Fitting an antibody to a ribbon-helix-helix domain protein

How can a binder cover a helical surface on which greasy side chains sit among charged and polar ones? Burying hydrocarbon is generally favorable, but a polar group that gives up its water needs a new partner. That is the problem posed by this site on a ribbon-helix-helix domain-containing protein from Alphaproteobacteria. The binder is an antibody Fv with chains VH and VL, each numbered sequentially. All structures and outcomes here are computed, so experiments might show something different.

Target sequence: MEKTDLICKNIRIGTHRTSMRLENEIWSALEEIAHREHCKMNAICDLVNHNRPRELSLTAAVRLFIITYFRKAATEEGHFRAGHGKLATLLNTPSNPLPATTHPEISMQDGPRAE

Starting antibody: VH: QVQLVQSGAEVKKPGSSVKVSCKTSGGSFKHYFINWVRQAPGQGPEWMGRVLPILDKINYAQKFQGRITITADKSTSTAYMELSSLTSEDTAIYYCAREANFWRPFELAYWGQGTLVTVSS VL: QSVLTQPPSASGTPGQRVTISCSGSSSKLRIDGVNWYQHLPGTAPKLLMSSNNNRASGVPARFSGSKSGTSASLAISGLRSEDEADYYCASWDYSTNEGVFGGGTKLTVL

In the starting model, VH L52, I54 and L55 of CDR-H2 cover a patch around target L47. In CDR-H1, VH H31 hydrogen-bonds to target D46, and VH Y32 to target H50. In CDR-H3, VH F102 and W103 meet target N51 and F65. Salt bridges join VH K30 to target D46, VH K57 to target E37, and VL D32 to target K72, which VL I31 and Y94 also touch. This design is the first baseline. Each mutant is built on the current baseline and compared with it.

What does VH F102I with VL T96I do to binding?

Result: It enhances predicted binding, and both mutations enter the baseline. VH I102 keeps the ring's contacts with target L47, N51 and F65, and the backbone hydrogen bond to N51, so an aliphatic side chain appears sufficient here. As the pose adjusts, VH W103 gains target P53 and VL I31 loses target K72. VL 96, in CDR-L3, has no lasting contact before or after, but the two mutations' effects cannot be separated.

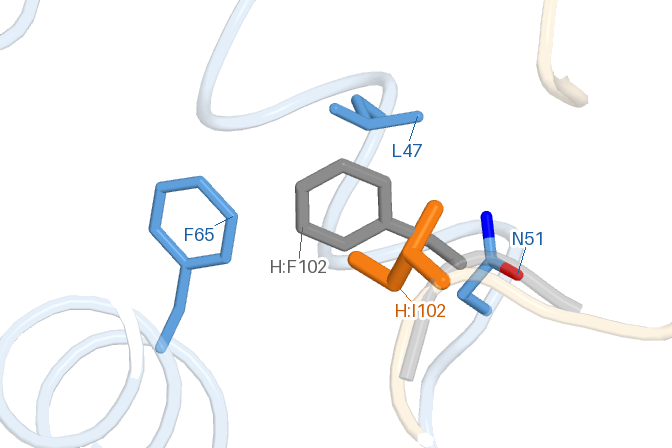
VH F102I beside target L47, N51 and F65, with the old binder laid onto the new pose, the old side chain gray, the new one orange and the target blue. The close-ups each come from a single predicted structure, whose polar contacts are dashed; some don't hold up in repeat predictions, and the text doesn't count them.

Is it true that VH I102V with VL N54D would leave binding unaffected?

Result: No, predicted binding drops sharply, and the baseline stands. The mutant cannot be placed reliably on the target. Valine is one carbon smaller than isoleucine and may underfill the space by target L47 and F65. VL N54, in CDR-L2, has no regular target partner, though the added charge could also matter.

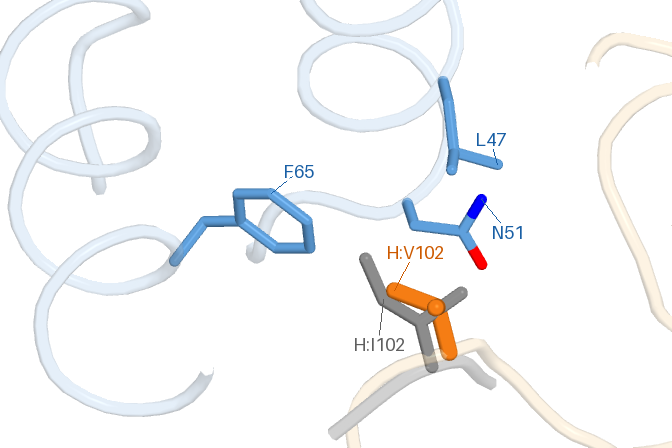
VH I102V with target L47, N51 and F65.

If VH I54V and VL N53H went in, would the complex be more or less stable?

Result: Much less stable, by prediction. VH I54 lies against target A43, D46 and L47, whereas valine keeps only L47. The antibody moves, and the salt bridge from VH K30 to target D46 breaks. VL 53 stays off the interface, so lost coverage of the helix is the likelier explanation.

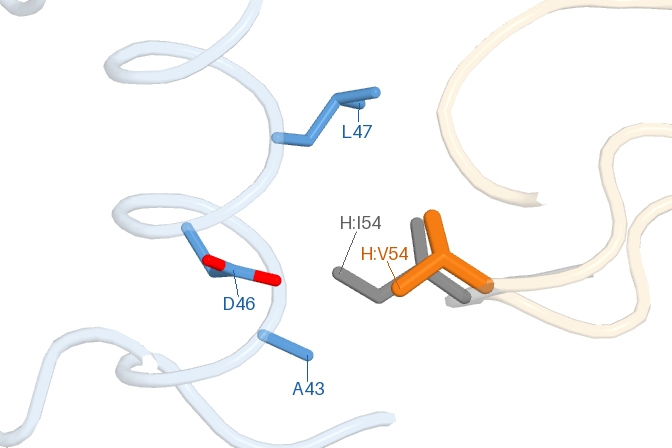
VH I54V with target A43, D46 and L47.

How does VL L29V/R55K affect binding?

Result: Predicted binding is essentially unchanged, and neither mutation is kept. The pose moves, but these CDR-L1 and CDR-L2 positions make no persistent target contact in either form, and both retain their chemical character.

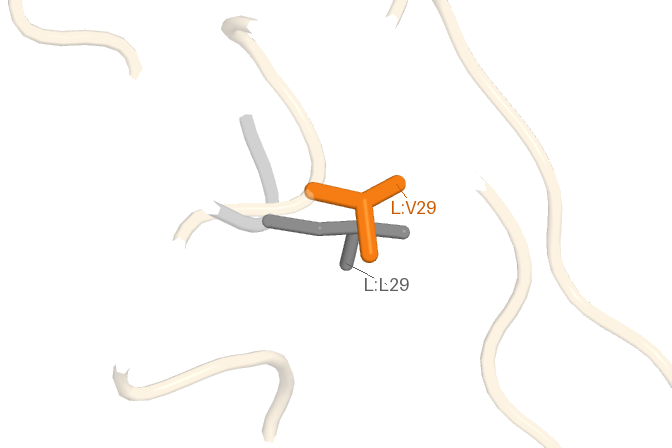
VL L29V, with no target residue near enough to draw.

Would VH Y32L with VL L29E/N53W leave binding as it is?

Result: No, predicted binding falls steeply, and no dependable pose emerges. VH Y32 both rests against target H50 and hydrogen-bonds to it, and leucine has neither its ring nor its hydroxyl. The VL positions are out of contact in the baseline, but a new charge and a bulky ring could disturb their loops.

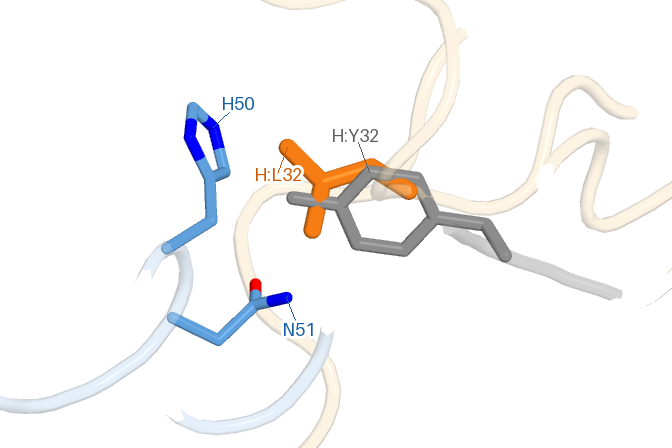
VH Y32L with target H50 and N51.

With VH L55H and VL Y94D, is the complex more or less stable?

Result: It is predicted to be far less stable, and its arrangement is uncertain. In the baseline, VH L55 covers target C39, A43 and L47, a nonpolar patch that may suit histidine poorly. VL Y94 leans on target K72. Because both contact residues change together, neither can be blamed alone.

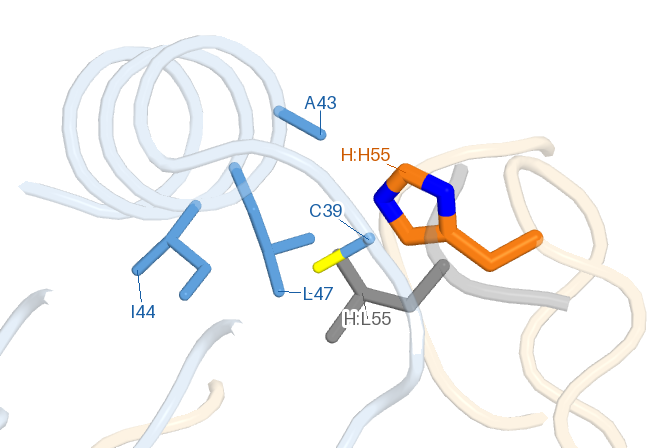
VH L55H with target C39, A43, I44 and L47.

What happens to binding with VH Y32W and VL N53F?

Result: It is greatly impaired in the model. Tryptophan touches target H50 and N51 but lacks the tyrosine's hydrogen bond. In the altered pose, VH L55 loses target L47, VH W103 loses target P53, and the backbone of VH I102 no longer bonds to target N51. VL 53 remains out of contact, suggesting that the larger VH ring unseats neighboring loops.

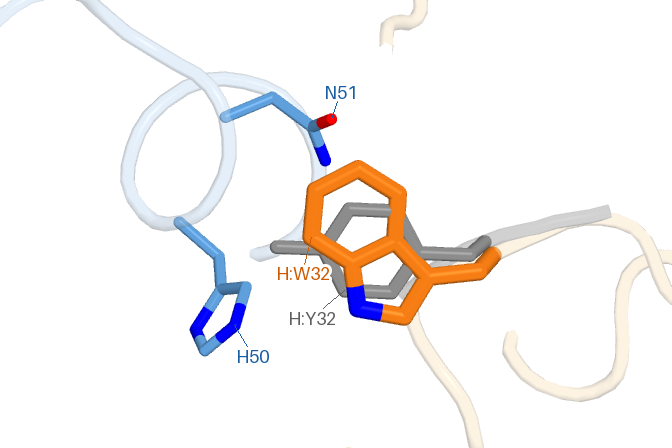
VH Y32W with target H50 and N51.

Is binding unaffected by VH P105Y with VL S51Y?

Result: No, it is expected to drop. VH P105, in CDR-H3, only grazes target K72, while tyrosine settles against it in a shifted pose. VL 51 engages nothing on the target either way. These contacts do not explain the loss; perhaps proline's rigidity helps shape the loop.

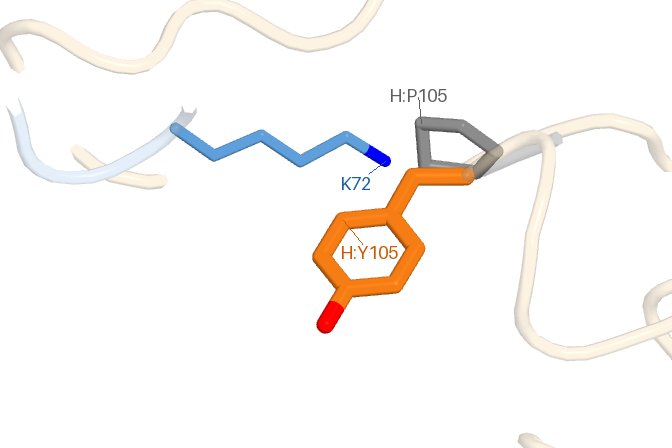
VH P105Y with target K72.

Would VL G33S/Y94I make the complex more or less stable?

Result: Less stable, in the model. Isoleucine gives up the tyrosine's contact with target K72, and VH W103 slips off target P53 as the antibody moves. A branched hydrocarbon may be a poor partner for this lysine. VL 33 has no settled contact, although replacing glycine could constrain CDR-L1.

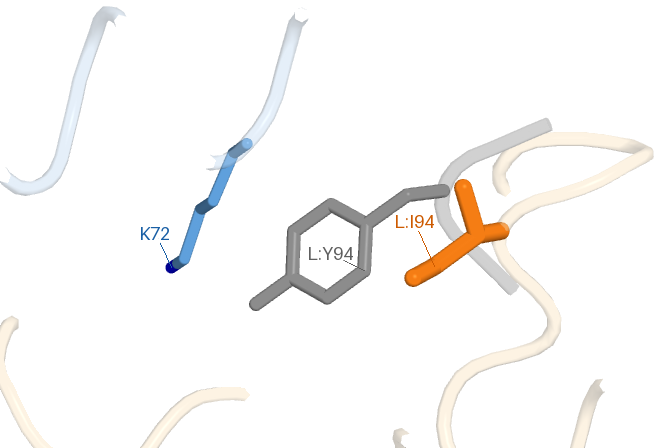
VL Y94I with target K72.

What effect does VH N101S/R104N with VL I31L have on binding?

Result: Predicted binding improves, and all three mutations join the baseline. Before and after, VH 101 brushes target N51, VL 31 brushes target R71, and VH 104 has no stable partner. The pose changes, but the contacts reveal neither why the mutant gains nor which mutation is responsible.

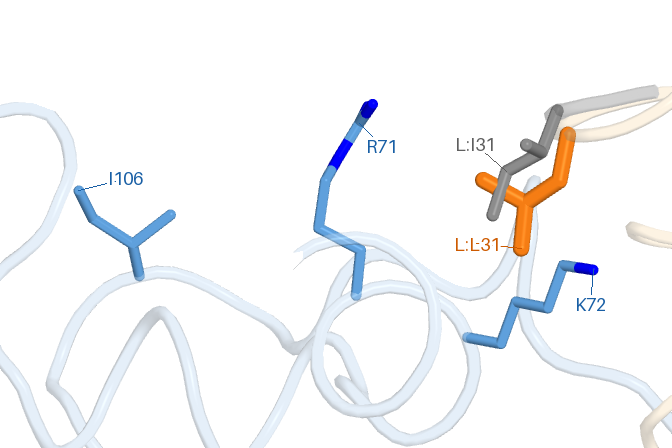
VL I31L with target R71, K72 and I106.

Is it true that VH S28T/W103A would make no difference to binding?

Result: No, computed binding is far weaker. VH W103 covers target P53, L64 and F65 and hydrogen-bonds to the backbone of target N51. Alanine loses all of this and merely skims target K72. The pose changes, VH L52 and L55 leave target L47, and VH H31 loses its backbone bond to target N51. VH T28 keeps serine's contact with target H50, and both it and VH Y32 gain hydrogen bonds there, apparently too little to replace the indole.

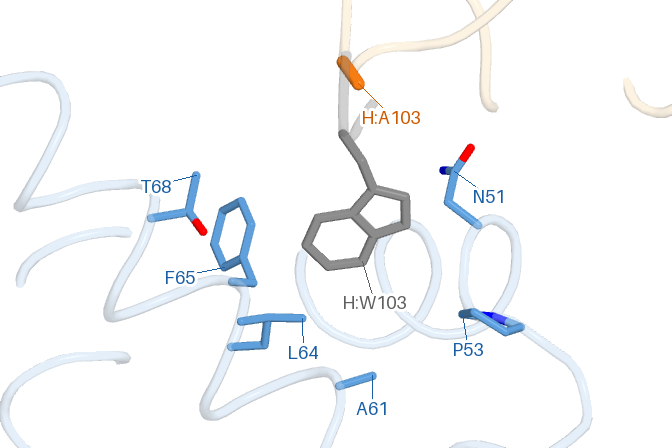
VH W103A with target N51, P53, L64 and F65.

If VH S101G and VL R30T went in, would the complex gain or lose stability?

Result: It is predicted to be about equally stable, so the baseline stays. Glycine, like serine, lightly touches target N51. VL 30 loses a marginal contact with target A74, while VH Y32 gains a hydrogen bond to target H50, with no clear net benefit.

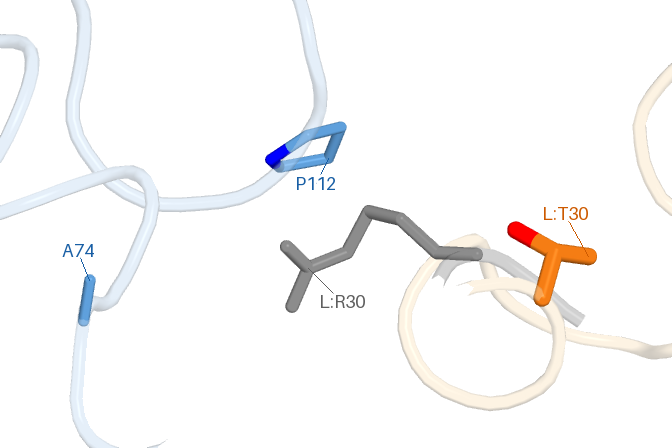
VL R30T with target A74 and P112.

What does VL Y94D/S95F do to binding?

Result: It strengthens predicted binding, and this CDR-L3 pair is carried forward. Aspartate stays against target K72 but loses the tyrosine's hydrogen bond. Its negative charge plausibly suits the lysine, although no salt bridge is modelled. VL 95 makes no sustained contact as either residue, and VH Y32 gains its hydrogen bond to target H50. The earlier loss with VH L55H and VL Y94D now points more toward the histidine, though the backgrounds differ.

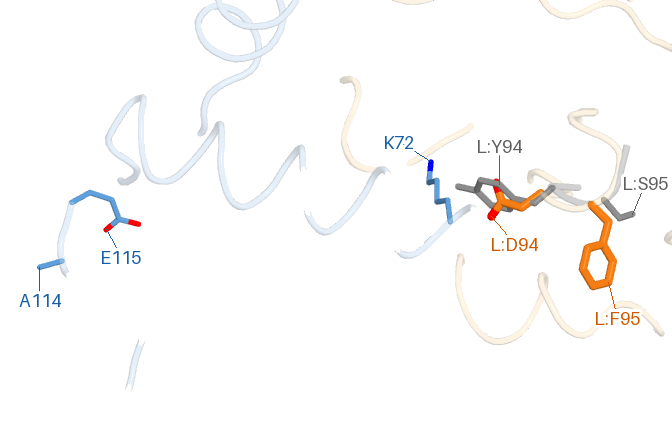
VL Y94D/S95F with target K72, A114 and E115.

Would binding stay the same with VH Y32H and VL D94S?

Result: No, it is predicted to weaken. Histidine preserves both the packing and the hydrogen bond with target H50, whereas serine lets go of target K72. That lost contact may be the cause, but the pose also moves, and the smaller VH ring could contribute.

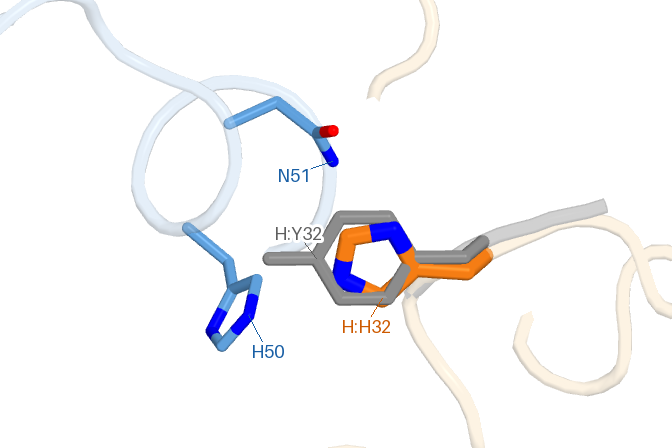
VH Y32H with target H50 and N51.

Does VH S28T/Y32F/S101A give a more or less stable complex?

Result: A much less stable one, by prediction. Lacking the hydroxyl, VH F32 leaves target H50 for N51. VH T28 retains only a faint touch on H50, and VH 101 still just reaches N51. In the new pose, VH H31 bonds to target H50 and VH W103 lies against target N51, but VH K30 loses its salt bridge and VH L55 loses target A43 and L47. Tyrosine's particular shape and polarity may help keep these loops aligned.

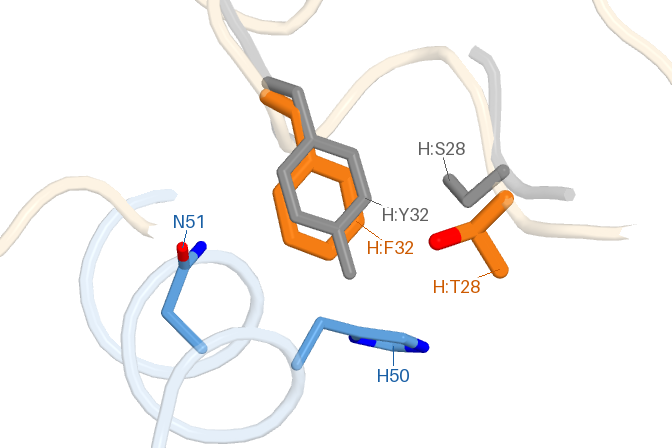
VH S28T/Y32F with target H50 and N51.

How does VH Y32F/L52N/L55I change binding?

Result: It impairs predicted binding. VH F32 again trades target H50 for N51, and polar VH N52 hardly reaches target L47, which leucine covers. VH I55 keeps the contacts with target C39, A43 and L47. CDR-H1 loosens: VH S28 loses target H50, VH K30 its bridge to target D46, and VH H31 its hold on target L47. This suggests that the first two mutations cost more than the third.

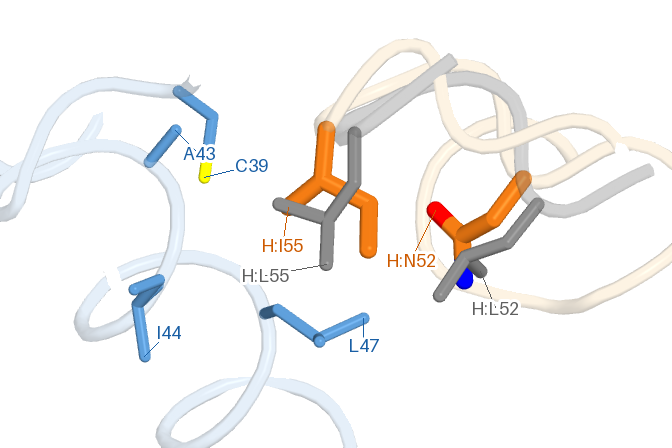
VH L52N/L55I with target C39, A43, I44 and L47.

Is it true that VH H31Y/L52Y would leave binding intact?

Result: No, predicted binding falls greatly, with no trustworthy pose. In the baseline, VH H31 fits against target D46, L47 and H50, hydrogen-bonding to D46 and, through its backbone, to target N51. VH L52 also meets L47. Two larger rings may crowd this stretch of helix.

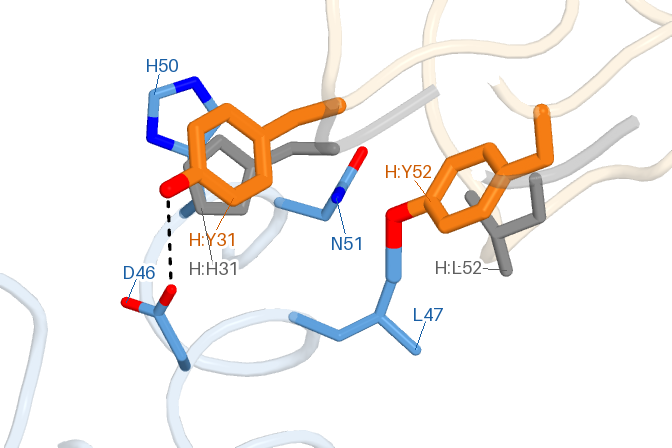
VH H31Y/L52Y with target D46, L47, H50 and N51.

The best design overall carries VH N101S/F102I/R104N and VL I31L/Y94D/S95F/T96I. It is predicted to bind far better than the starting antibody, and its interface is modelled with confidence.

Final antibody: VH: QVQLVQSGAEVKKPGSSVKVSCKTSGGSFKHYFINWVRQAPGQGPEWMGRVLPILDKINYAQKFQGRITITADKSTSTAYMELSSLTSEDTAIYYCAREASIWNPFELAYWGQGTLVTVSS VL: QSVLTQPPSASGTPGQRVTISCSGSSSKLRLDGVNWYQHLPGTAPKLLMSSNNNRASGVPARFSGSKSGTSASLAISGLRSEDEADYYCASWDDFINEGVFGGGTKLTVL

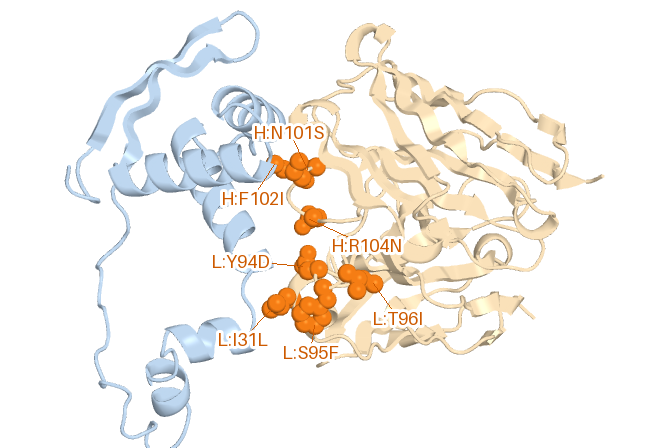
The whole final complex, with the target pale blue, the antibody pale orange and side chains that differ from the start as orange spheres.

The predictions favor an interface carried mainly by VH. Aliphatic side chains at VH L52, I54, L55 and I102 surround target L47, while VH W103 spreads over target P53, L64 and F65 and bonds to the backbone of N51. Polar partners complete the fit: VH H31 for target D46, VH S28 and Y32 for target H50, and VH K30 and K57 for the target acids D46 and E37. At VL 94, the favored side chains stay in touch with target K72, as aspartate and tyrosine do.

Since every mutant combines mutations, advice about single positions remains an inference. The predictions argue against shrinking VH I54, I102 or W103, making the CDR-H2 patch polar, enlarging VH H31 and L52 together, or replacing VH Y32 or P105. They favor keeping the nonpolar center filled and its polar edge paired.